# A nanobody on the phenylalanine loop of an isochorismatase-family protein

The most distinctive residue of this site is a phenylalanine in a loop near the target's N-terminus, a large aromatic ring ringed by binder side chains. The target is an isochorismatase family protein from Actinomycetota, and the binder is a nanobody. Nothing described here has been made or tested: the structures and the binding effects alike are computed.

Target: MTAGDPDDPRFPLGRGERTALVVVDMLNDYDHPDAEPLRRNAEDVVPAIARLRGVAREQDVPVIHVNDNHGLWSADRQALVDMARRGAPDHLIDPVVPDDDAPFVVKARHSIFYGSPLEYLLEREGIGRLVLTGQVTEQCILYSALDAYIRHFAVVVPRDAVAHIDDGLADAALRMMESNMRAQVTTAEDVELRPEG

Starting nanobody: QVQLQESGGGLVQAGGSLRLSCAASGTTLSDAQSGWYRQAPGKEREFVATITWSGSTYYADSVKGRFTISRDNAKNTVYLQMNSLKPEDTAVYYCAVLTLRLRGVVTLQFYWGQGTQVTVSS

The two are predicted to dock like this:
């Protein structure tokens, strides 16, 4: 165990028992060649995420938003919201705009853990179980599930609260999360945000 | 501005005890993870102990059972009680504090104290 330099501290981190609802990459302008299948799949996913956010609020379950910076070097929450609203229909964005008091984490690509303070936030909030929602099922969601599993987080994926581009890859990704990463694959209706019983 | 002031170091015989203190200003330690690192001459700074946001504690293997970290939120101070000291514990001990800024984009900030010398004679 080695002390880090001032720019790379490495405290051991604990794992809590609380659940967080994690909303991944939903601030999106859908301005990309692959965007049409994703946008179409998001039509049903956005309302499911909004419903889960409501349940999380009622049950005092933390909601954490993690979003790609979309190439904005100094991106903040409002810049990403503005970008999404300019490019996407209001009904795909408005239900997933983060609340003012919700933690907002920016990532560069792929995993929600890569190059982000997320793991420290999860420890601060006593979180050990992640309900992953958002997009893209076979990309950021899949890679984040792996990173969470490696870090000993329990992972839950409501299949109807994640959006994909490719049907076959998405199906394979969900199976890999379940079989290889011990994720519970379920639905937004069935997921228990507070399974403590 | 965050400032960390270590105290409690000094010269002690092997088998003895010392208690290090780190008083913080400009941040609230109940809303931070804090801990201790140490650096012996010619070696890299190494982790010693930490106390998390929730109060959970973790220790380097070399100090387990001999050192205890604690935090007094009312005094905004983190402590390292060092018992059964050995010559290999000789080092400069640094307080370290890690905070999260949640407004806007979540960001991580890390702070070091200036260090306090601990010397364990045989």
């Amino acid at each position: 165990m080695t002390a880090g330099d001032p720019d790379d501290p490495r405290f051991p981190l604990g794992r809590g028992e609380r659940t967080a609802l994690v909303v991944v990459d939903m601030l999106n302008d859908y301005d990309h060649p692959d965007a049409e299948p994703l946008r179409r799949n998001a039509e049903d996913v956005v309302p499911a995420i909004a419903r889960l956010r409501g349940v999380a609020r009622e049950q005092d379950v933390p909601v954490i938003h993690v979003n790609d910076n979309h190439g904005l070097w100094s991106a903040d929450r409002q810049a990403l919201v503005d970008m999404a609203r300019r490019g996407a229909p209001d009904h795909l964005i408005d239900p997933v705009v983060p609340d003012d008091d919700a933690p907002f984490v920016v990532k560069a690509r792929h995993s929600i853990f890569y190059g982000s303070p997320l793991e420290y936030l999860l420890e601060r909030e006593g979180i050990g179980r992640l309900v992953l929602t958002g997009q893209v099922t076979e990309q950021c969601i899949l890679y984040s599930a792996l990173d969470a599993y490696i870090r000993h987080f329990a992972v839950v994926v409501p299949r109807d609260a994640v959006a994909h581009i490719d049907d076959g890859l998405a199906d394979a990704a969900l199976r890999m999360m379940e079989s290889n990463m011990r994720a519970q694959v379920t639905t937004a209706e069935d997921v228990e945000l507070r399974p403590e019983g | 501005q965050v400032q960390l002031q270590e105290s409690g170091g000094g010269l002690v015989q092997a088998g003895g005890s010392l208690r290090l203190s780190c008083a913080a200003s400009g941040t609230t330690l109940s809303d931070a993870q804090s801990g201790w690192y140490r650096q012996a001459p010619g070696k890299e700074r190494e982790f010693v102990a930490t106390i998390t946001w929730s109060g959970s504690t973790y220790y380097a293997d070399s100090v387990k059972g001999r050192f205890t970290i604690s935090r007094d939120n009312a005094k905004n101070t983190v402590y390292l009680q060092m018992n059964s000291l050995k010559p290999e514990d000789t080092a400069v001990y640094y307080c370290a504090v890690l905070t999260l800024r949640l407004r806007g984009v979540v960001t991580l900030q890390f702070y070091w104290g200036q260090g306090t010398q601990v010397t364990v004679s045989s």

Numbering is sequential along each chain, not an antibody scheme. The phenylalanine is target F11. In the starting model, binder residues Q33, Y37, F47, T50, A96, L98 and F110 all contact it. Beside it lie the P12-L13-G14 loop, touched by Y58, and a helix carrying Y120, E123 and R124. Further off, binder V106 pairs backbone to backbone with F104 on a target strand. The starting design is the first reference; a mutant replaces it only if its predicted binding is better.

## S54R/F110N

S54, in CDR2, makes only slight contact with target E123. F110, in CDR3, lies against P9 and F11. This mutant puts arginine at the first position and asparagine at the second.

Predicted binding is sharply reduced, and the reference stays. The model no longer places the binder with confidence, so new contacts can't be read. One plausible reason is that asparagine swaps an aromatic ring for a small polar group beside F11.

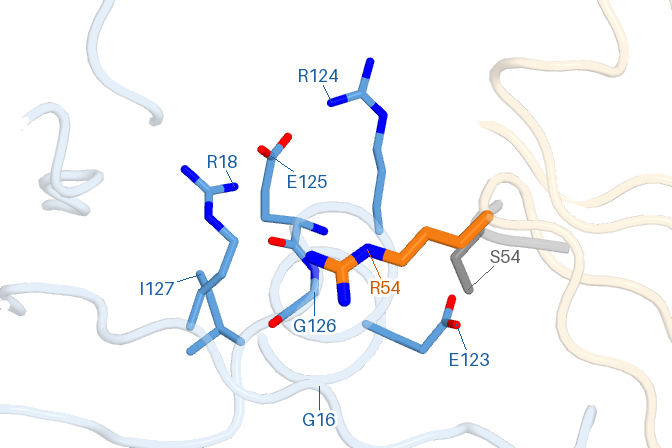
Close-up of S54R laid onto the reference's pose, with the old side chain gray, the new one orange and target residues blue, including E123, R124 and G126. Here and below, any dashes link polar atoms that lie close in one sampled model; the text follows the consensus of the predictions, so the two can differ.

## T50V/W53Y

Both swaps are in CDR2. T50 touches F11, and W53 lies against R124 on the helix. Valine removes a hydroxyl; tyrosine exchanges one aromatic for a smaller one with a hydroxyl.

The mutant's predicted binding is much reduced, so the reference holds. Its pose is uncertain, and the earlier contacts don't explain why such modest changes should cost so much.

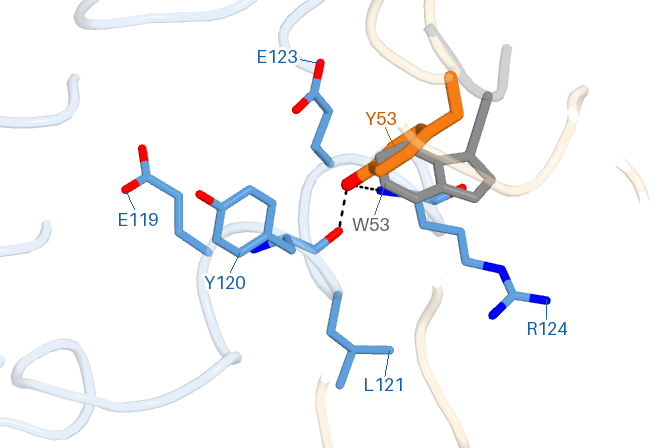
Close-up of W53Y with target residues E119, Y120, L121, E123 and R124.

## G35L/Y59R

G35, in CDR1, just grazes F11, while Y59, in CDR2, has no steady contact with the target. The swaps bring in a leucine and an arginine.

Again predicted binding is greatly reduced and the reference is kept. With no trustworthy placement, only the old contacts offer a clue: leucine's added bulk may crowd the space near F11.

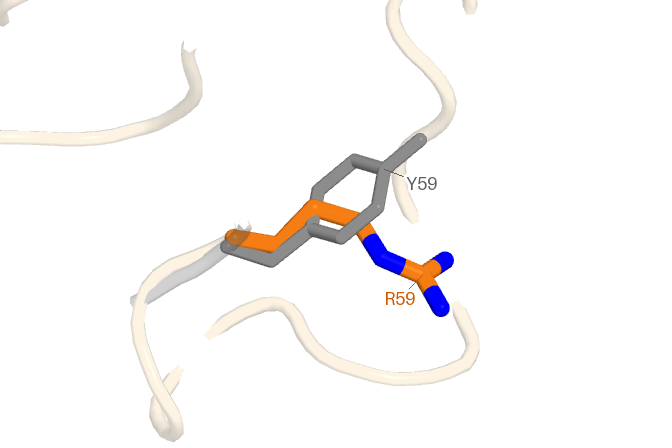
Close-up of Y59R laid onto the reference's pose, with no target residue close enough to be drawn.

## S34E/F110W

S34, in CDR1, also has a marginal contact with F11, and F110 lies against P9 and F11 as before. Here S34 becomes glutamate and F110 becomes tryptophan.

The reference survives, as this mutant's predicted binding is far lower. The model can't settle on a pose. A negative charge near a hydrophobic ring is a likely handicap, though the larger tryptophan could equally be at fault.

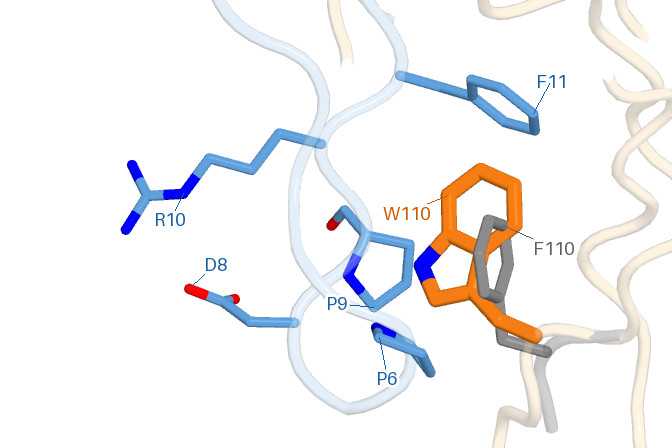
Close-up of F110W laid onto the reference's pose, with target residues P6, D8, P9, R10 and F11.

## S54R/Q109L

The arginine swap at S54, with its slight contact to E123, returns with a different partner: Q109 in CDR3, which has no steady target contact, becomes leucine.

Predicted binding is improved, and both swaps carry forward into a new reference. R54 now rests against E123 and G126, where its positive charge plausibly suits the glutamate. L109 still doesn't reach the target, but its share in the gain can't be separated out.

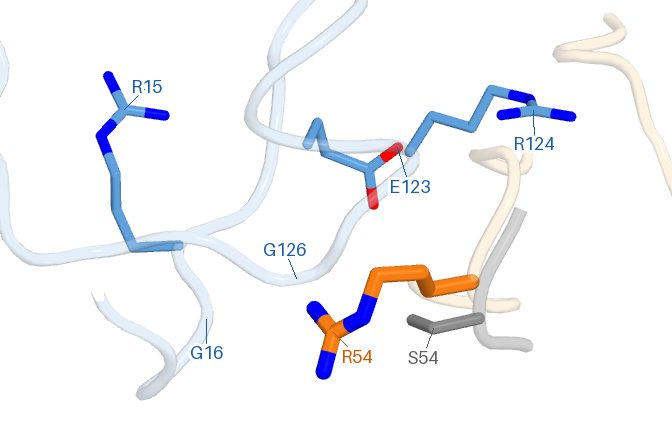
Close-up of S54R with target residues R15, G16, E123, R124 and G126.

## Q33G/Y58F

Two hydrogen bonds are at stake. The side chain of Q33, in CDR1, bonds to the backbone of P12; that of Y58, in CDR2, bonds to the backbone of G14 while its ring covers P12 and L13. Glycine and phenylalanine can make neither bond.

Predicted binding is improved, and both swaps join the reference. G33 keeps only a faint contact with F11, but F58 still covers P12, L13 and G14. T52 gains L13, while Y37 loses its contact with F11. The contacts alone don't explain the gain; they show only that neither hydrogen bond is indispensable in the model.

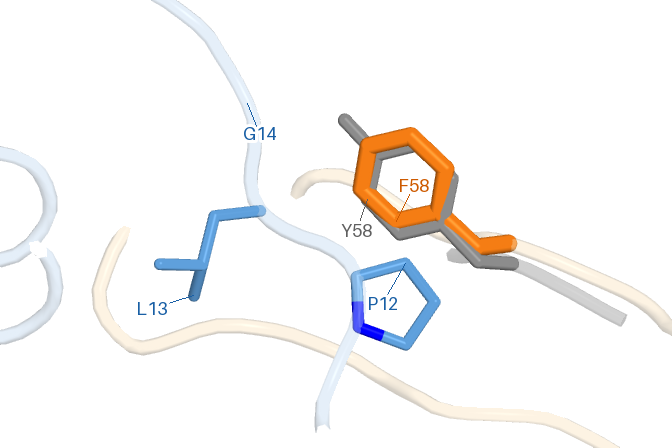
Close-up of Y58F with target residues P12, L13 and G14.

## F58S/L98W

F58 now covers the P12-L13-G14 loop, and L98, in CDR3, touches F11 and Y120. Serine replaces the first, tryptophan the second.

Predicted binding is drastically reduced, leaving the reference in place. The binder adopts a different pose: S58 has no steady contact, and W98 sits on P117 and Y120, away from F11. Serine is probably too small and polar to replace the ring, but the pair doesn't show which swap moves the binder.

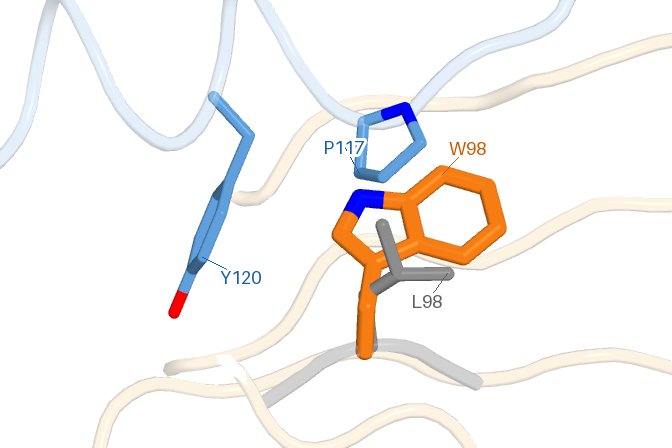
Close-up of L98W, the old binder laid onto the new pose, with target residues P117 and Y120.

## F58Y/L108P

This mutant restores the original tyrosine at 58, over P12, L13 and G14, and turns L108, a CDR3 residue touching Y120, into proline.

The outcome is a large reduction in predicted binding, and the reference remains. No reliable pose emerges. Since tyrosine served at 58 in earlier references, suspicion falls on proline, which restricts the backbone, though G33 is a changed neighbor.

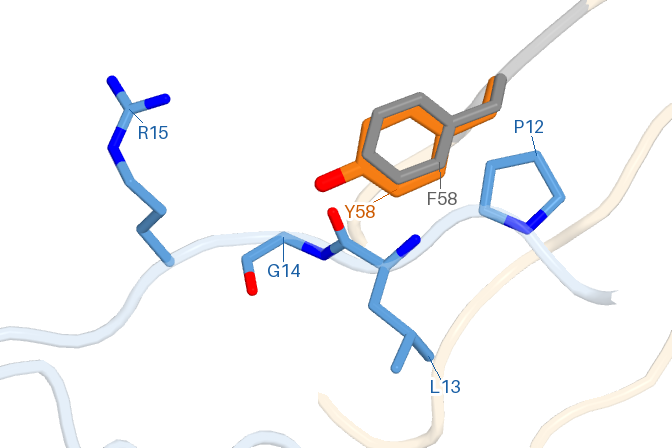
Close-up of F58Y laid onto the reference's pose, with target residues P12, L13, G14 and R15.

## T52W/Y111S

T52, in CDR2, touches L13 and E123 and hydrogen-bonds to E123. Y111, in CDR3, has no steady target contact. They become tryptophan and serine.

Predicted binding is severely reduced; the reference is unchanged. W52 reaches Y120 and E123 but loses L13 and the hydrogen bond. The pose shifts, and Y37, F47 and T50 lose contacts with R10, P12 and F11 respectively. Tryptophan's bulk is a likely cause.

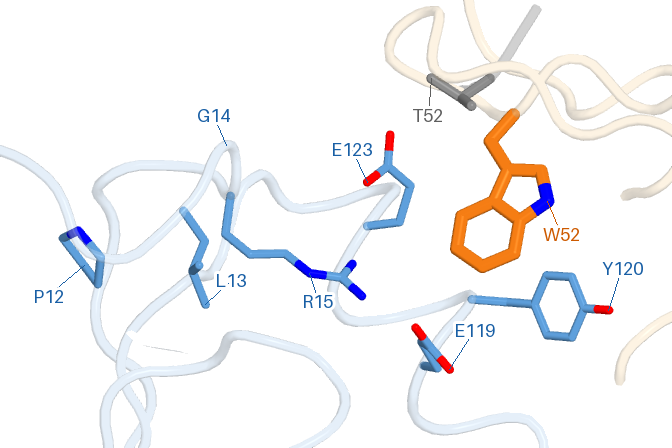
Close-up of T52W with target residues P12, L13, G14, R15, E119, Y120 and E123.

## L98F/V106A

L98 touches F11 and Y120. V106, also in CDR3, nestles among P103, F104, V105 and P117 as its backbone pairs with F104. The swaps are to phenylalanine and alanine.

This mutant falls far behind in predicted binding, so the reference persists. Its placement is unreliable. Alanine offers less hydrophobic surface than valine, a possible reason, but L98F isn't cleared by this result.

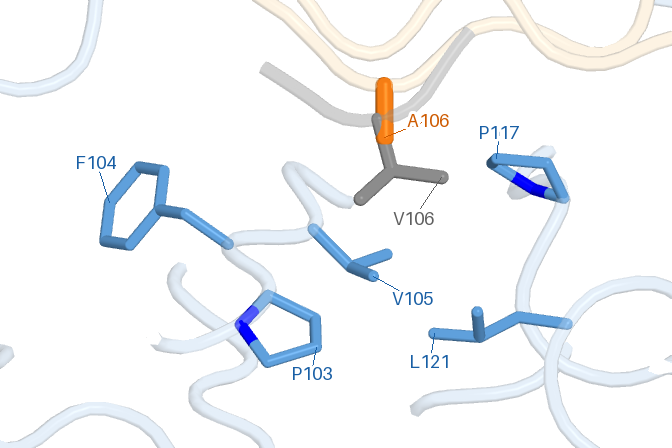
Close-up of V106A laid onto the reference's pose, with target residues P103, F104, V105, P117 and L121.

## R54Y/V106I

R54 lies against E123, R124 and G126, and V106 keeps its place by the strand. Tyrosine and isoleucine take over.

Predicted binding is heavily reduced, and the reference stands. The pose can't be trusted. Tyrosine lacks arginine's charge next to E123, while isoleucine is slightly larger than valine; either could matter.

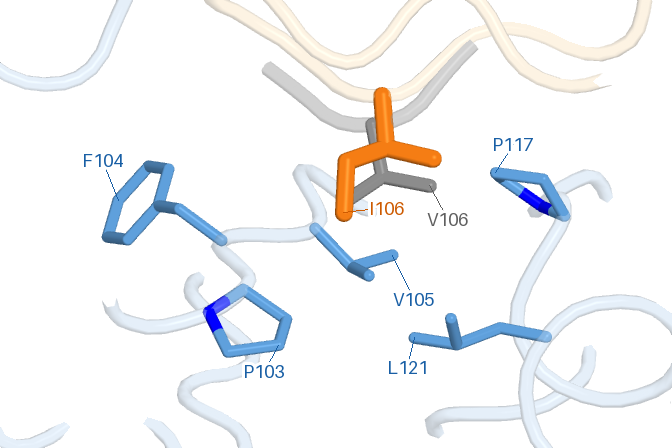
Close-up of V106I with target residues P103, F104, V105, P117 and L121.

## S34Y/L100F

S34 skims F11, and L100, in CDR3, covers Y120, L121 and R124. Both become aromatic, as tyrosine and phenylalanine.

Predicted binding is again far lower and the reference is retained. No dependable pose is found; added bulk at one or both positions may not fit.

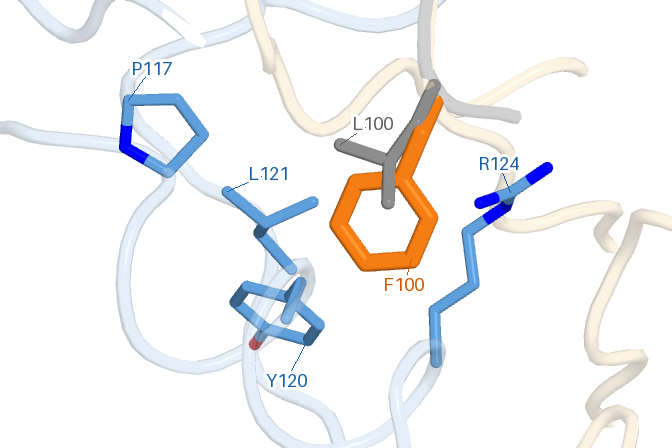
Close-up of L100F laid onto the reference's pose, with target residues P117, Y120, L121 and R124.

## W53F/L98F

In the current reference, W53 touches F11, Y120 and R124, and its backbone hydrogen-bonds to E123. L98 touches F11 and Y120. Both become phenylalanine.

Predicted binding is improved, and both swaps enter the reference. F53 gives up F11 but keeps its other contacts; F98 adds L13. Y37 and A96 regain F11, and R54 gains a backbone hydrogen bond to E123. The salt bridge from D31 to R124 is lost. More aromatic and hydrophobic contact around F11 may outweigh that loss.

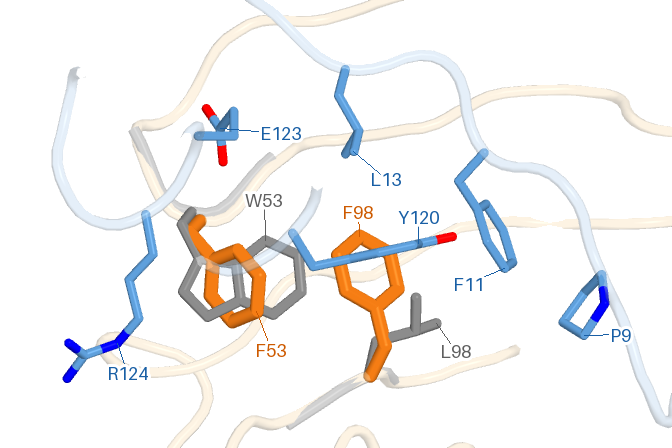
Close-up of W53F and L98F with target residues P9, F11, L13, Y120, E123 and R124.

## F58W/V106T

F58 covers P12, L13 and G14; V106 sits against P103, F104, V105 and P117. Tryptophan and threonine replace them.

Predicted binding is strongly reduced, and the reference holds. The pose is unresolved. Threonine brings a polar hydroxyl into a largely hydrophobic spot, and tryptophan may be too large; the two effects can't be separated.

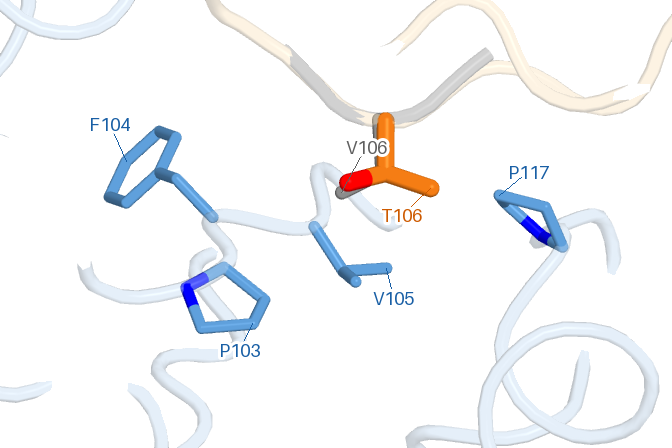
Close-up of V106T laid onto the reference's pose, with target residues P103, F104, V105 and P117.

## R54K/F110G

R54 touches E123, R124 and G126 and has its backbone hydrogen bond to E123. F110 covers P9, F11 and Y120. Lysine keeps the charge at 54; glycine removes the side chain at 110.

Predicted binding is much reduced, so the reference is not replaced. K54 has only thin contact with E123 and G126, and G110 has none that lasts. Y37 and A96 lose F11, and F98 loses L13, though F53 gains E123. Losing the ring at 110 plausibly loosens the cluster around F11.

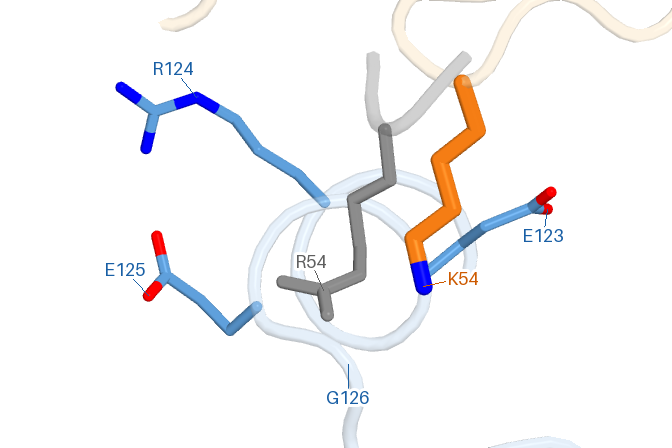
Close-up of R54K with target residues E123, R124, E125 and G126.

## The final design

The overall best is the W53F/L98F mutant, which also carries Q33G, S54R, Y58F and Q109L. Its predicted binding is far better than the starting design's.

Final nanobody: QVQLQESGGGLVQAGGSLRLSCAASGTTLSDAGSGWYRQAPGKEREFVATITFRGSTFYADSVKGRFTISRDNAKNTVYLQMNSLKPEDTAVYYCAVFTLRLRGVVTLLFYWGQGTQVTVSS

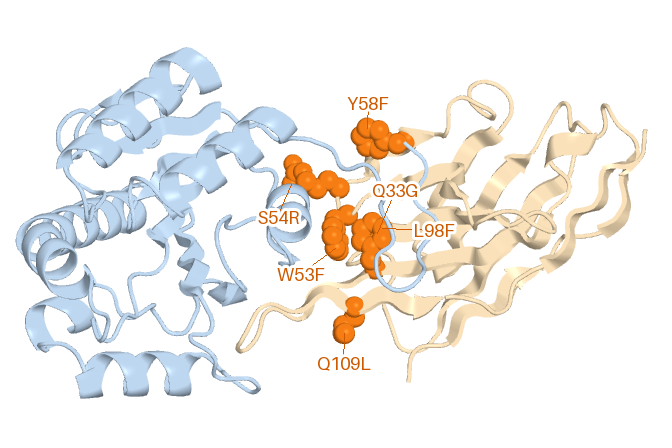
The whole final complex, target pale blue and binder pale orange, with side chains that differ from the start as orange spheres.

## What this target wants from a binder

The predictions favor a hydrophobic, largely aromatic cluster around target F11. Phenylalanine at 110 is the safest choice: asparagine, tryptophan and glycine all appear in failing mutants, and asparagine's partner, S54R, later proves acceptable. Phenylalanine also works at 98 alongside F53. At 58, phenylalanine or tyrosine can cover the P12-L13-G14 loop, while serine and tryptophan appear only in failures.

Facing the helix, the predictions favor arginine at 54 near E123, threonine at 52, and leucine at 100 and 108. Position 53 accepts tryptophan or phenylalanine. At the strand, valine at 106 looks closely matched: alanine, isoleucine and threonine all accompany losses.

It seems wise to avoid bulk or charge at 34 and 35, and proline at 108. These cautions remain provisional, because every swap was modelled as one of a pair.